Target, a peptidoglycan-binding protein from Gammaproteobacteria: MEGLIIDVPRGVTQIGALDVVTLNRGRRDGLLEGNVLAVIKTGETVRDRQTGEPLKIPDEAAGWLMVFRSYDRLSYGLVLKATRSLAVLDKVRNP

Starting binder, a 121-residue nanobody: QVQLVESGGGLVQAGGSLRLSCAASGFTDDYDFVAWYRQAPGKEREWVAAILDSKKPTRYADSVKGRFTISRDNAKNTVYLQMNSLKPEDTAVYYCNVVDISDESSAHQYWGQGTQVTVSA

A model of the two together, with the target as the first chain:
């Protein structure tokens, strides 16, 4: 299962531990209350202007969250740990 | 061997109080996250409260906010749920949950066997 953070609290400059986020995955995707997910910041593919080669910037682990409410197609997660501020469009996946 | 043992459940009248305990053993370090969940007969498990720091409760489900207080005693490896102003709809088996995050690449989740709370009208 892979999904995205689609909403975060407004008025907060950094999203971290015990903040609530919304995910675009739910019960139909196998997410139940108590499920733990890894949060990943995906790296872009950029072009090396000297060689012309496409280069993948590595993905980085950014934290963990736990689903505490799950609907058919969306869920709410509690941030357990954040090593970087979490944001809309960050990837979530099974550990 | 990691073990979580809940205790303190029982029968109580509406308006009454109970304190649940979750004793943790088998960890070599402190856990990062502790939560309480509950499951009533015929219903899905629901989250109740969560704590990260032993000095201050950090998050509650709306249905228990203002009535329940989560706390932890790291010296005893024990988490508590103080439940006040109990209502019949609080009747459920209460489960302790620990998530141990040792680094960015690993997290381990543990559940206790539960303790029954019954609130009579």
């Amino acid at each position: 299962m892979e999904g995205l953070i689609i909403d975060v609290p407004r008025g907060v400059t950094q999203i971290g531990a015990l903040d609530v986020v919304t995910l675009n995955r739910g019960r139909r995707d196998g997410l139940l209350e108590g499920n733990v997910l890894a949060v990943i910041k995906t790296g872009e593919t950029v072009r090396d202007r000297q060689t012309g080669e496409p280069l993948k910037i590595p993905d980085e682990a950014a934290g963990w969250l736990m689903v505490f409410r799950s609907y058919d197609r969306l869920s709410y997660g509690l941030v357990l740990k954040a090593t970087r501020s979490l944001a809309v469009l960050d990837k979530v996946r099974n550990p | 061997q990691v073990q979580l043992v809940e205790s303190g459940g029982g029968l109580v009248q509406a308006g009454g109080s109970l304190r649940l305990s979750c004793a943790a053993s088998g960890f070599t370090d402190d856990y990062d996250f502790v939560a309480w969940y509950r499951q009533a007969p015929g219903k899905e498990r629901e989250w109740v409260a969560a704590i990260l720091d032993s000095k201050k409760p950090t998050r509650y489900a709306d249905s228990v906010k203002g009535r329940f207080t989560i706390s932890r005693d790291n010296a005893k490896n024990t988490v508590y749920l103080q439940m006040n102003s109990l209502k019949p709809e609080d009747t459920a088996v209460y489960y302790c949950n620990v998530v141990d995050i040792s680094d960015e690449s690993s997290a381990h989740q543990y559940w206790g066997q539960g303790t029954q709370v019954t609130v009579s009208a």

The site is mostly β-strand, with a hydrophobic patch formed by the target's L18, W64, M66, F68, L78 and L80. The nanobody covers it with all three CDRs and with framework residues Y37 and W47, while its E44 forms a salt bridge with target R27. Numbering is sequential along each chain and follows no antibody scheme. All structures and outcomes here are computed, and none has been checked by experiment.

## Candidate 1: CDR3

Q109E replaces a glutamine that hydrogen-bonds to the backbone of target G34. The candidate scores far below the starting design and has no reliable pose. Glutamate is similar in size but cannot donate a hydrogen bond, which may be what this backbone requires.

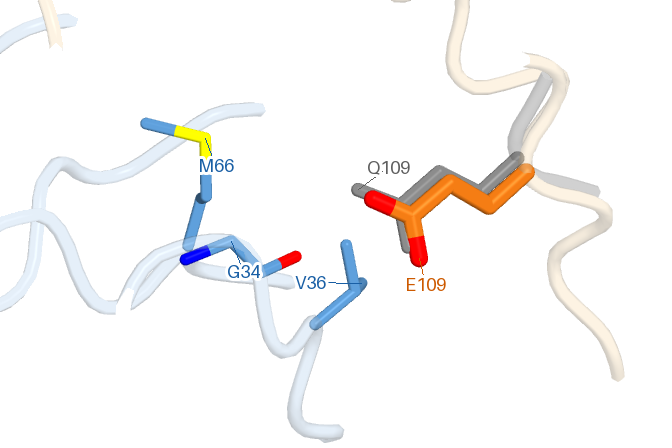
Q109E beside target G34, V36 and M66, with the old side chain gray, the new one orange and the target blue. Throughout, dashed lines are the polar contacts of just the one model drawn; the text follows the consensus of the predictions, so the two can differ.

## Candidate 2: CDR2 and CDR3

R59H, I101Y, S105R and A107L come together. R59 hydrogen-bonds to the backbone of target L18, I101 lies against target W64 and K81, and S105 and A107 also reach that tryptophan. Computed binding drops sharply. With four changes and no dependable pose, the cause is unclear.

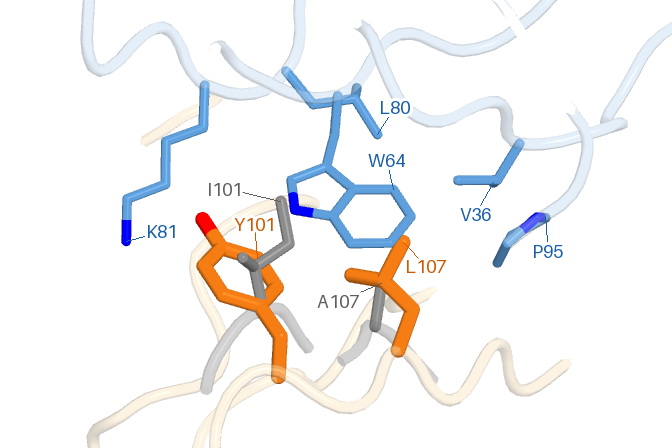
I101Y and A107L, overlaid on the earlier pose, near target V36, W64, L80 and K81.

## Candidate 3: all three CDRs

The mutations are F33Y, L52A, T58A and D103E. F33 contacts target L18, M66 and L80, and L52 target A17 and L18; T58 and D103 only graze the surface. The set is predicted to be tolerated, without gain, and is not kept. Y33 loses target L18 and A52 loses target A17, so these contacts may be dispensable.

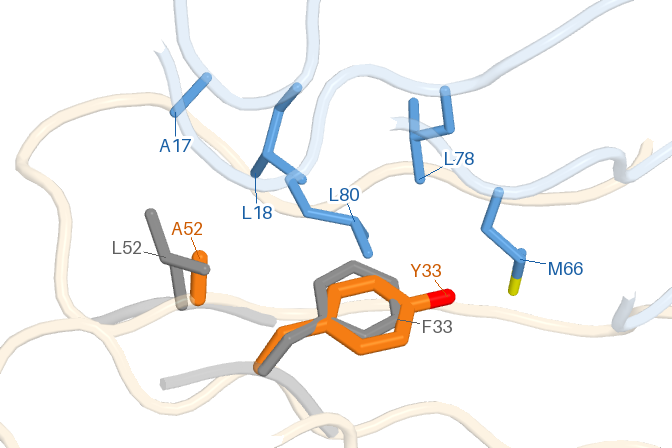
F33Y and L52A with target A17, L18, M66 and L80.

## Candidate 4: CDR2 and CDR3

R59W removes the arginine bonded to target L18, and E104M a glutamate resting on target T83. The predicted effect is negative, and the model cannot place the binder with confidence. Losing the hydrogen bond could contribute, but neither mutation is tested alone.

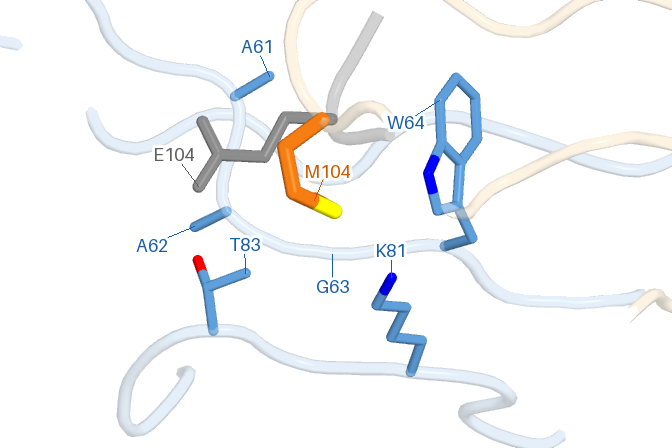
E104M near target A61, W64, K81 and T83.

## Candidate 5: CDR2

L52D puts a carboxylate in place of the leucine against target A17 and L18. This scores above the start and becomes the working design. D52 only brushes those residues, while R59 gains contact with target V20. The shorter, polar side chain may let CDR2 settle more favorably.

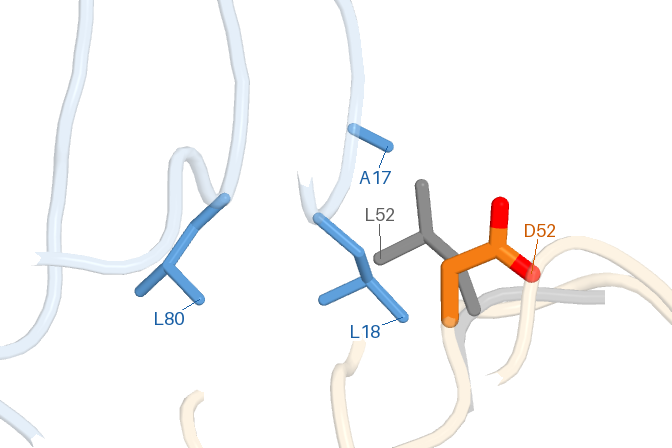
L52D beside target A17, L18 and L80.

## Candidate 6: CDR2 and CDR3

P57A, E104V, S105Y and S106E alter residues touching target L18 (P57), T83 (E104) and, lightly, W64 (both serines). Computed binding goes up, and all four are carried forward. V104 adds a backbone hydrogen bond to target W64, and Y105 reaches target A61. A better-seated CDR3 is a plausible explanation.

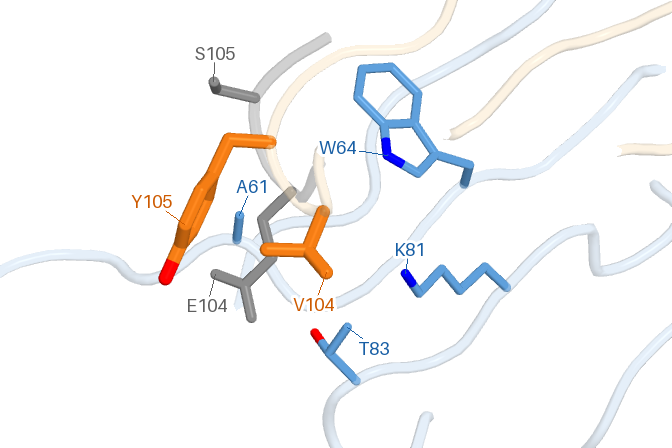
E104V and S105Y with target A61, W64, K81 and T83.

## Candidate 7: CDR2 and CDR3

The candidate combines D52Y, I101D, V104Y and A107V. D52 adjoins target A17 and L18, I101 lies across target W64, L80 and K81, and V104 and A107 both engage that tryptophan. The set is expected to reduce affinity greatly. Y52 gains a hydrogen bond to target L80, but D101 gives up the nonpolar contacts and Y104 the backbone bond, losses that may outweigh it.

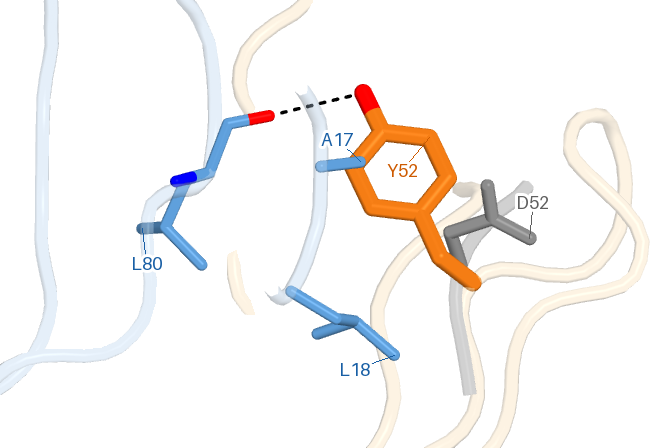
D52Y beside target A17, L18 and L80.

## Candidate 8: CDR3

V99L adds one carbon to a side chain touching target V36 and L80. The mutation is predicted to be highly damaging. Leucine keeps both partners, but Y37 loses its contact with target E33 and its hydrogen bond to target G34. The extra length probably pushes the neighboring framework away.

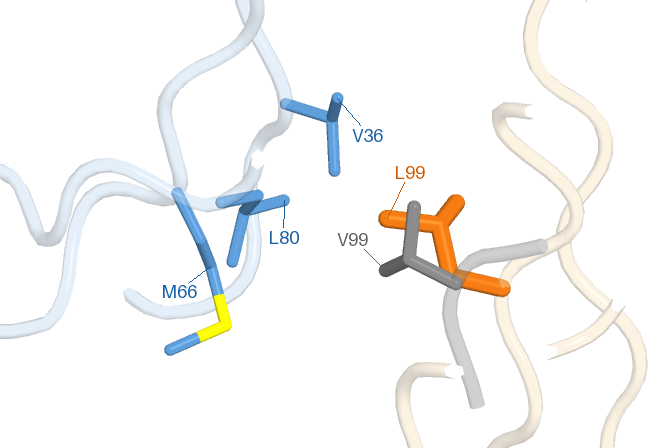
V99L among target V36, M66 and L80.

## Candidate 9: CDR1 and CDR3

F33H, Y105F, E106G and Q109K change residues facing target L80, A61, W64 and G34, respectively. The result falls far below the working design, with no trustworthy pose. Given candidate 1, losing Q109 is a suspect, though it is not isolated here.

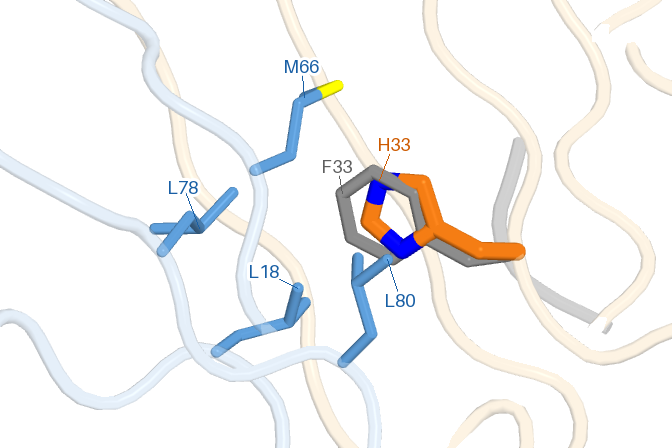
F33H near target L18, M66 and L80.

## Candidate 10: CDR2 and CDR3

D52Y and I101Y install tyrosines, one beside target A17 and L18, the other over target W64, L80 and K81. Computed binding goes down steeply. Both rings reach target L80, while A50 loses target L18 and R59 loses target V20. Their bulk may displace CDR2 despite the added contacts.

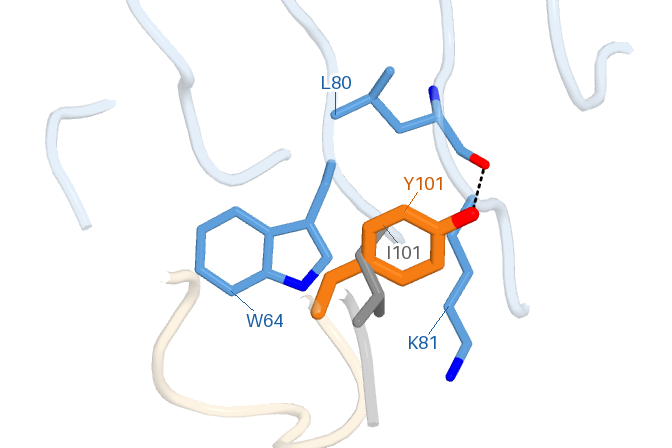
I101Y with target W64, L80 and K81.

## Candidate 11: CDR1 and CDR2

F33V shrinks a residue lying on target L80, and K55S changes one with no lasting target contact. The pair is predicted to be advantageous and joins the working design. V33 still meets target L80, and Y31 gains a hydrogen bond to that residue's backbone. Removing the ring may let CDR1 approach more closely.

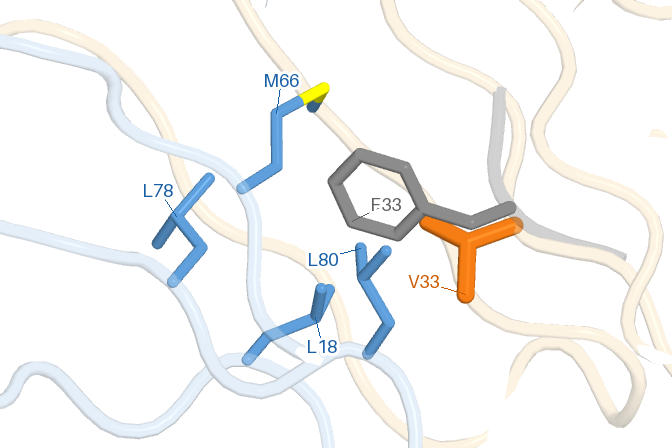
F33V near target L18, M66 and L80.

## Candidate 12: all three CDRs

Y31D, A57L, R59N and S102I are made together. Y31 contacts target L80 and K81, A57 target L18, and R59 target L18, V20 and L78; S102 has no steady partner. The predicted effect is positive, and all four are kept. D31 forms a salt bridge with target K81, L57 covers target A17 and L18, and N59 preserves the backbone hydrogen bond. D103 also gains a backbone bond to target W64. Charge pairing and added nonpolar contact probably both help.

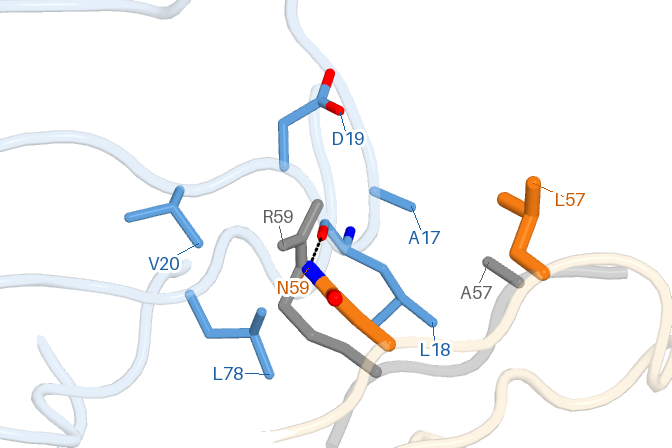
R59N and A57L with target A17, L18, V20 and L78.

## Candidate 13: all three CDRs

The mutations are D31E, I51K, D52Y and I101P. D31 pairs with target K81, I51 and D52 skim target L18, and I101 rests on target L80 and K81. The candidate scores far below the working design and yields no credible pose. Proline could distort CDR3, but the other changes may matter as much.

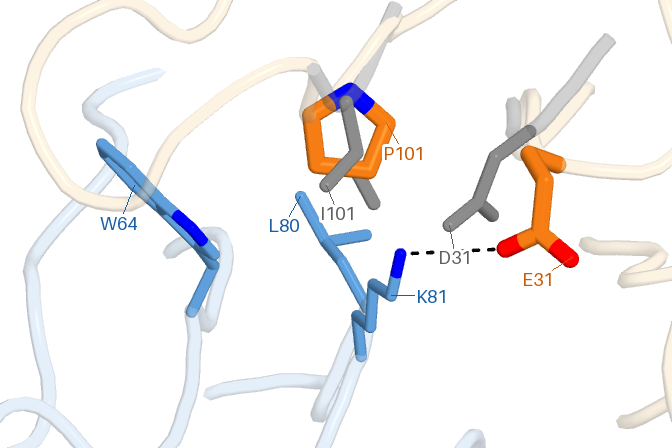
I101P and D31E near target W64, L80 and K81.

## Candidate 14: CDR3

Q109L makes nonpolar a residue that bonds to target G34 and touches target V36. A large loss of affinity is expected. Leucine keeps the valine contact but loses the hydrogen bond, and Y37 parts from target G34. As in candidate 1, the amide appears to be what matters.

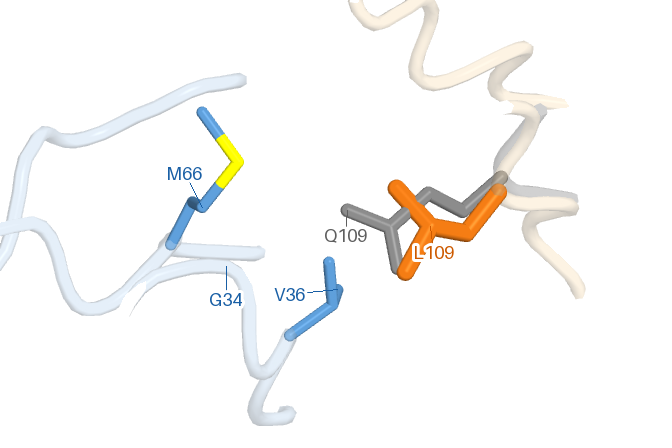
Q109L beside target G34, V36 and M66.

## Candidate 15: all three CDRs

V33Y, I51T, N97G and Y105S are combined. V33 contacts target L18 and L80, and Y105 target A61; I51 and N97 graze target L18 and M66, respectively. The predicted effect is strongly negative. Y33 bonds to target L80 but leaves target L18, and S105 scarcely reaches target A61. Reduced nonpolar contact may be responsible, although Y33 was tolerated in candidate 3.

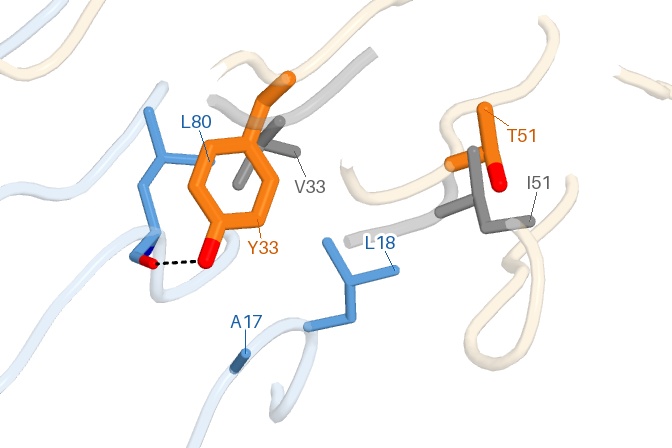
V33Y and I51T with target A17, L18 and L80.

## Candidate 16: CDR2

A50P alters a residue at the fringe of target L18 and L78, and L57E the leucine covering target A17 and L18. Computed binding falls a long way. P50 makes closer contact, but E57 has no stable partner. A carboxylate probably suits this nonpolar spot poorly, and proline may also strain the strand.

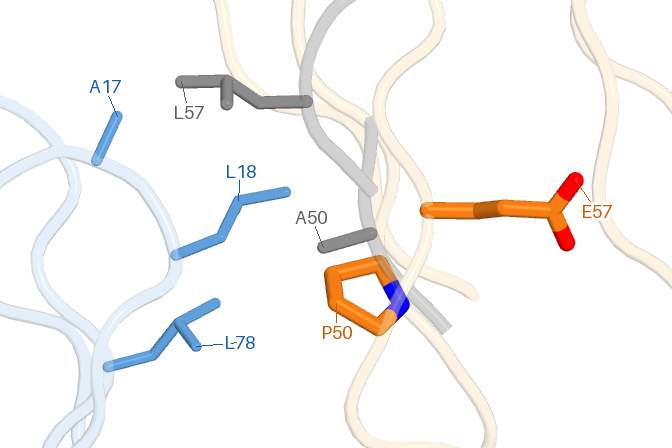
A50P and L57E near target A17, L18 and L78.

## Candidate 17: CDR2 and CDR3

D52E, L57M and N59Y change three residues around target L18, including the one bonded to its backbone, and E106Y changes one skimming target W64. The set is predicted to be very damaging, and the pose becomes uncertain. Crowding around target L18 is possible, but no contacts are available to confirm it.

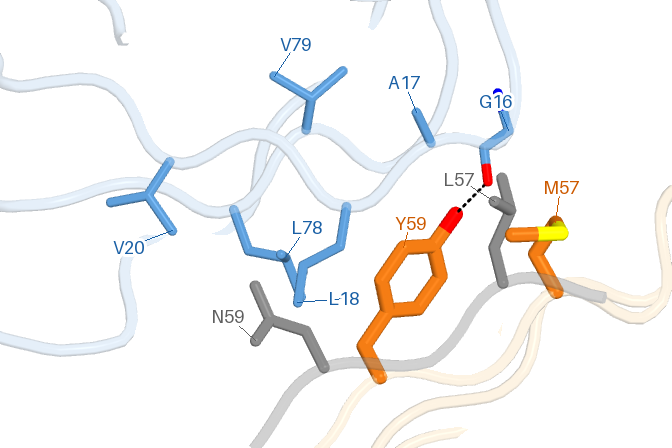
N59Y and L57M with target A17, L18, V20 and L78.

## Candidate 18: CDR3

D103L replaces an aspartate whose backbone hydrogen-bonds to target W64. It scores below the working design and is discarded. That bond disappears, as does the contact between V104 and target K81. Since the bond uses the main chain, aspartate probably acts by shaping the loop.

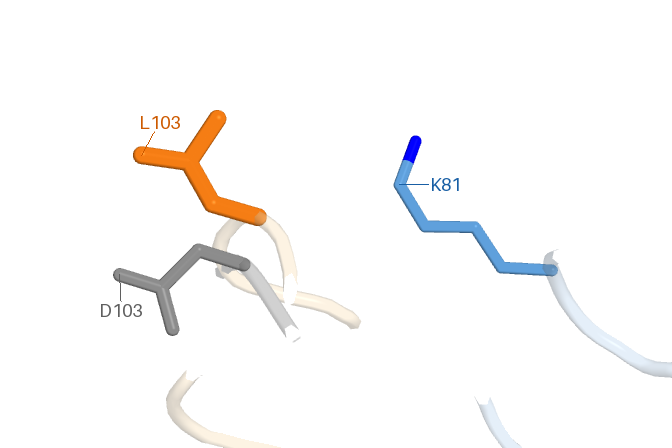
D103L near target K81.

## What the target favors

The best design is candidate 12, which scores far above the start and has a confidently predicted interface. It carries Y31D, F33V, L52D, K55S, P57L, R59N, S102I, E104V, S105Y and S106E.

Final sequence: QVQLVESGGGLVQAGGSLRLSCAASGFTDDDDVVAWYRQAPGKEREWVAAIDDSSKLTNYADSVKGRFTISRDNAKNTVYLQMNSLKPEDTAVYYCNVVDIIDVYEAHQYWGQGTQVTVSA

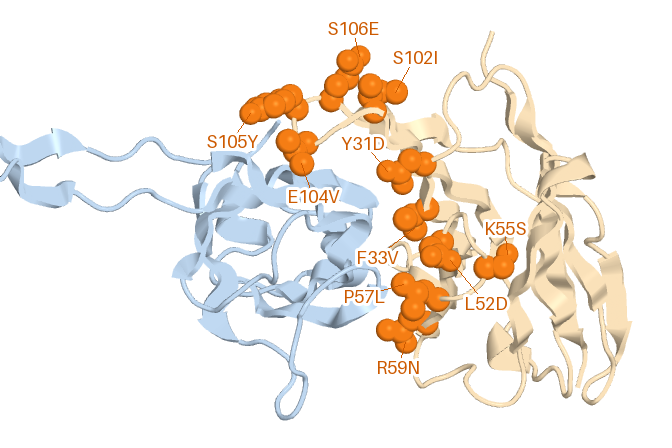
The final complex, with the target pale blue, the binder pale orange and side chains that differ from the start as orange spheres.

The predictions favor aliphatic side chains on the hydrophobic patch: V33, L57, V99 and I101 cover the target's L18 and L80. Aromatic residues lie around them, with Y37 on target M66, W47 on target F68 and L78, and Y105 on target A61. Polar anchors complete the interface. Q109 and N59 bond to the backbone of target G34 and L18, while the acidic D31 and E44 pair with target K81 and R27.

Single mutations give the firmest guidance: glutamine at 109, valine over leucine at 99, and aspartate over leucine at 52 and 103. Combined mutations argue more tentatively against aromatic residues at 52, 59 and 101 and an acid at 57. Overall, the predictions favor preserving backbone hydrogen bonds and avoiding bulk that gains a local contact while displacing its neighbors.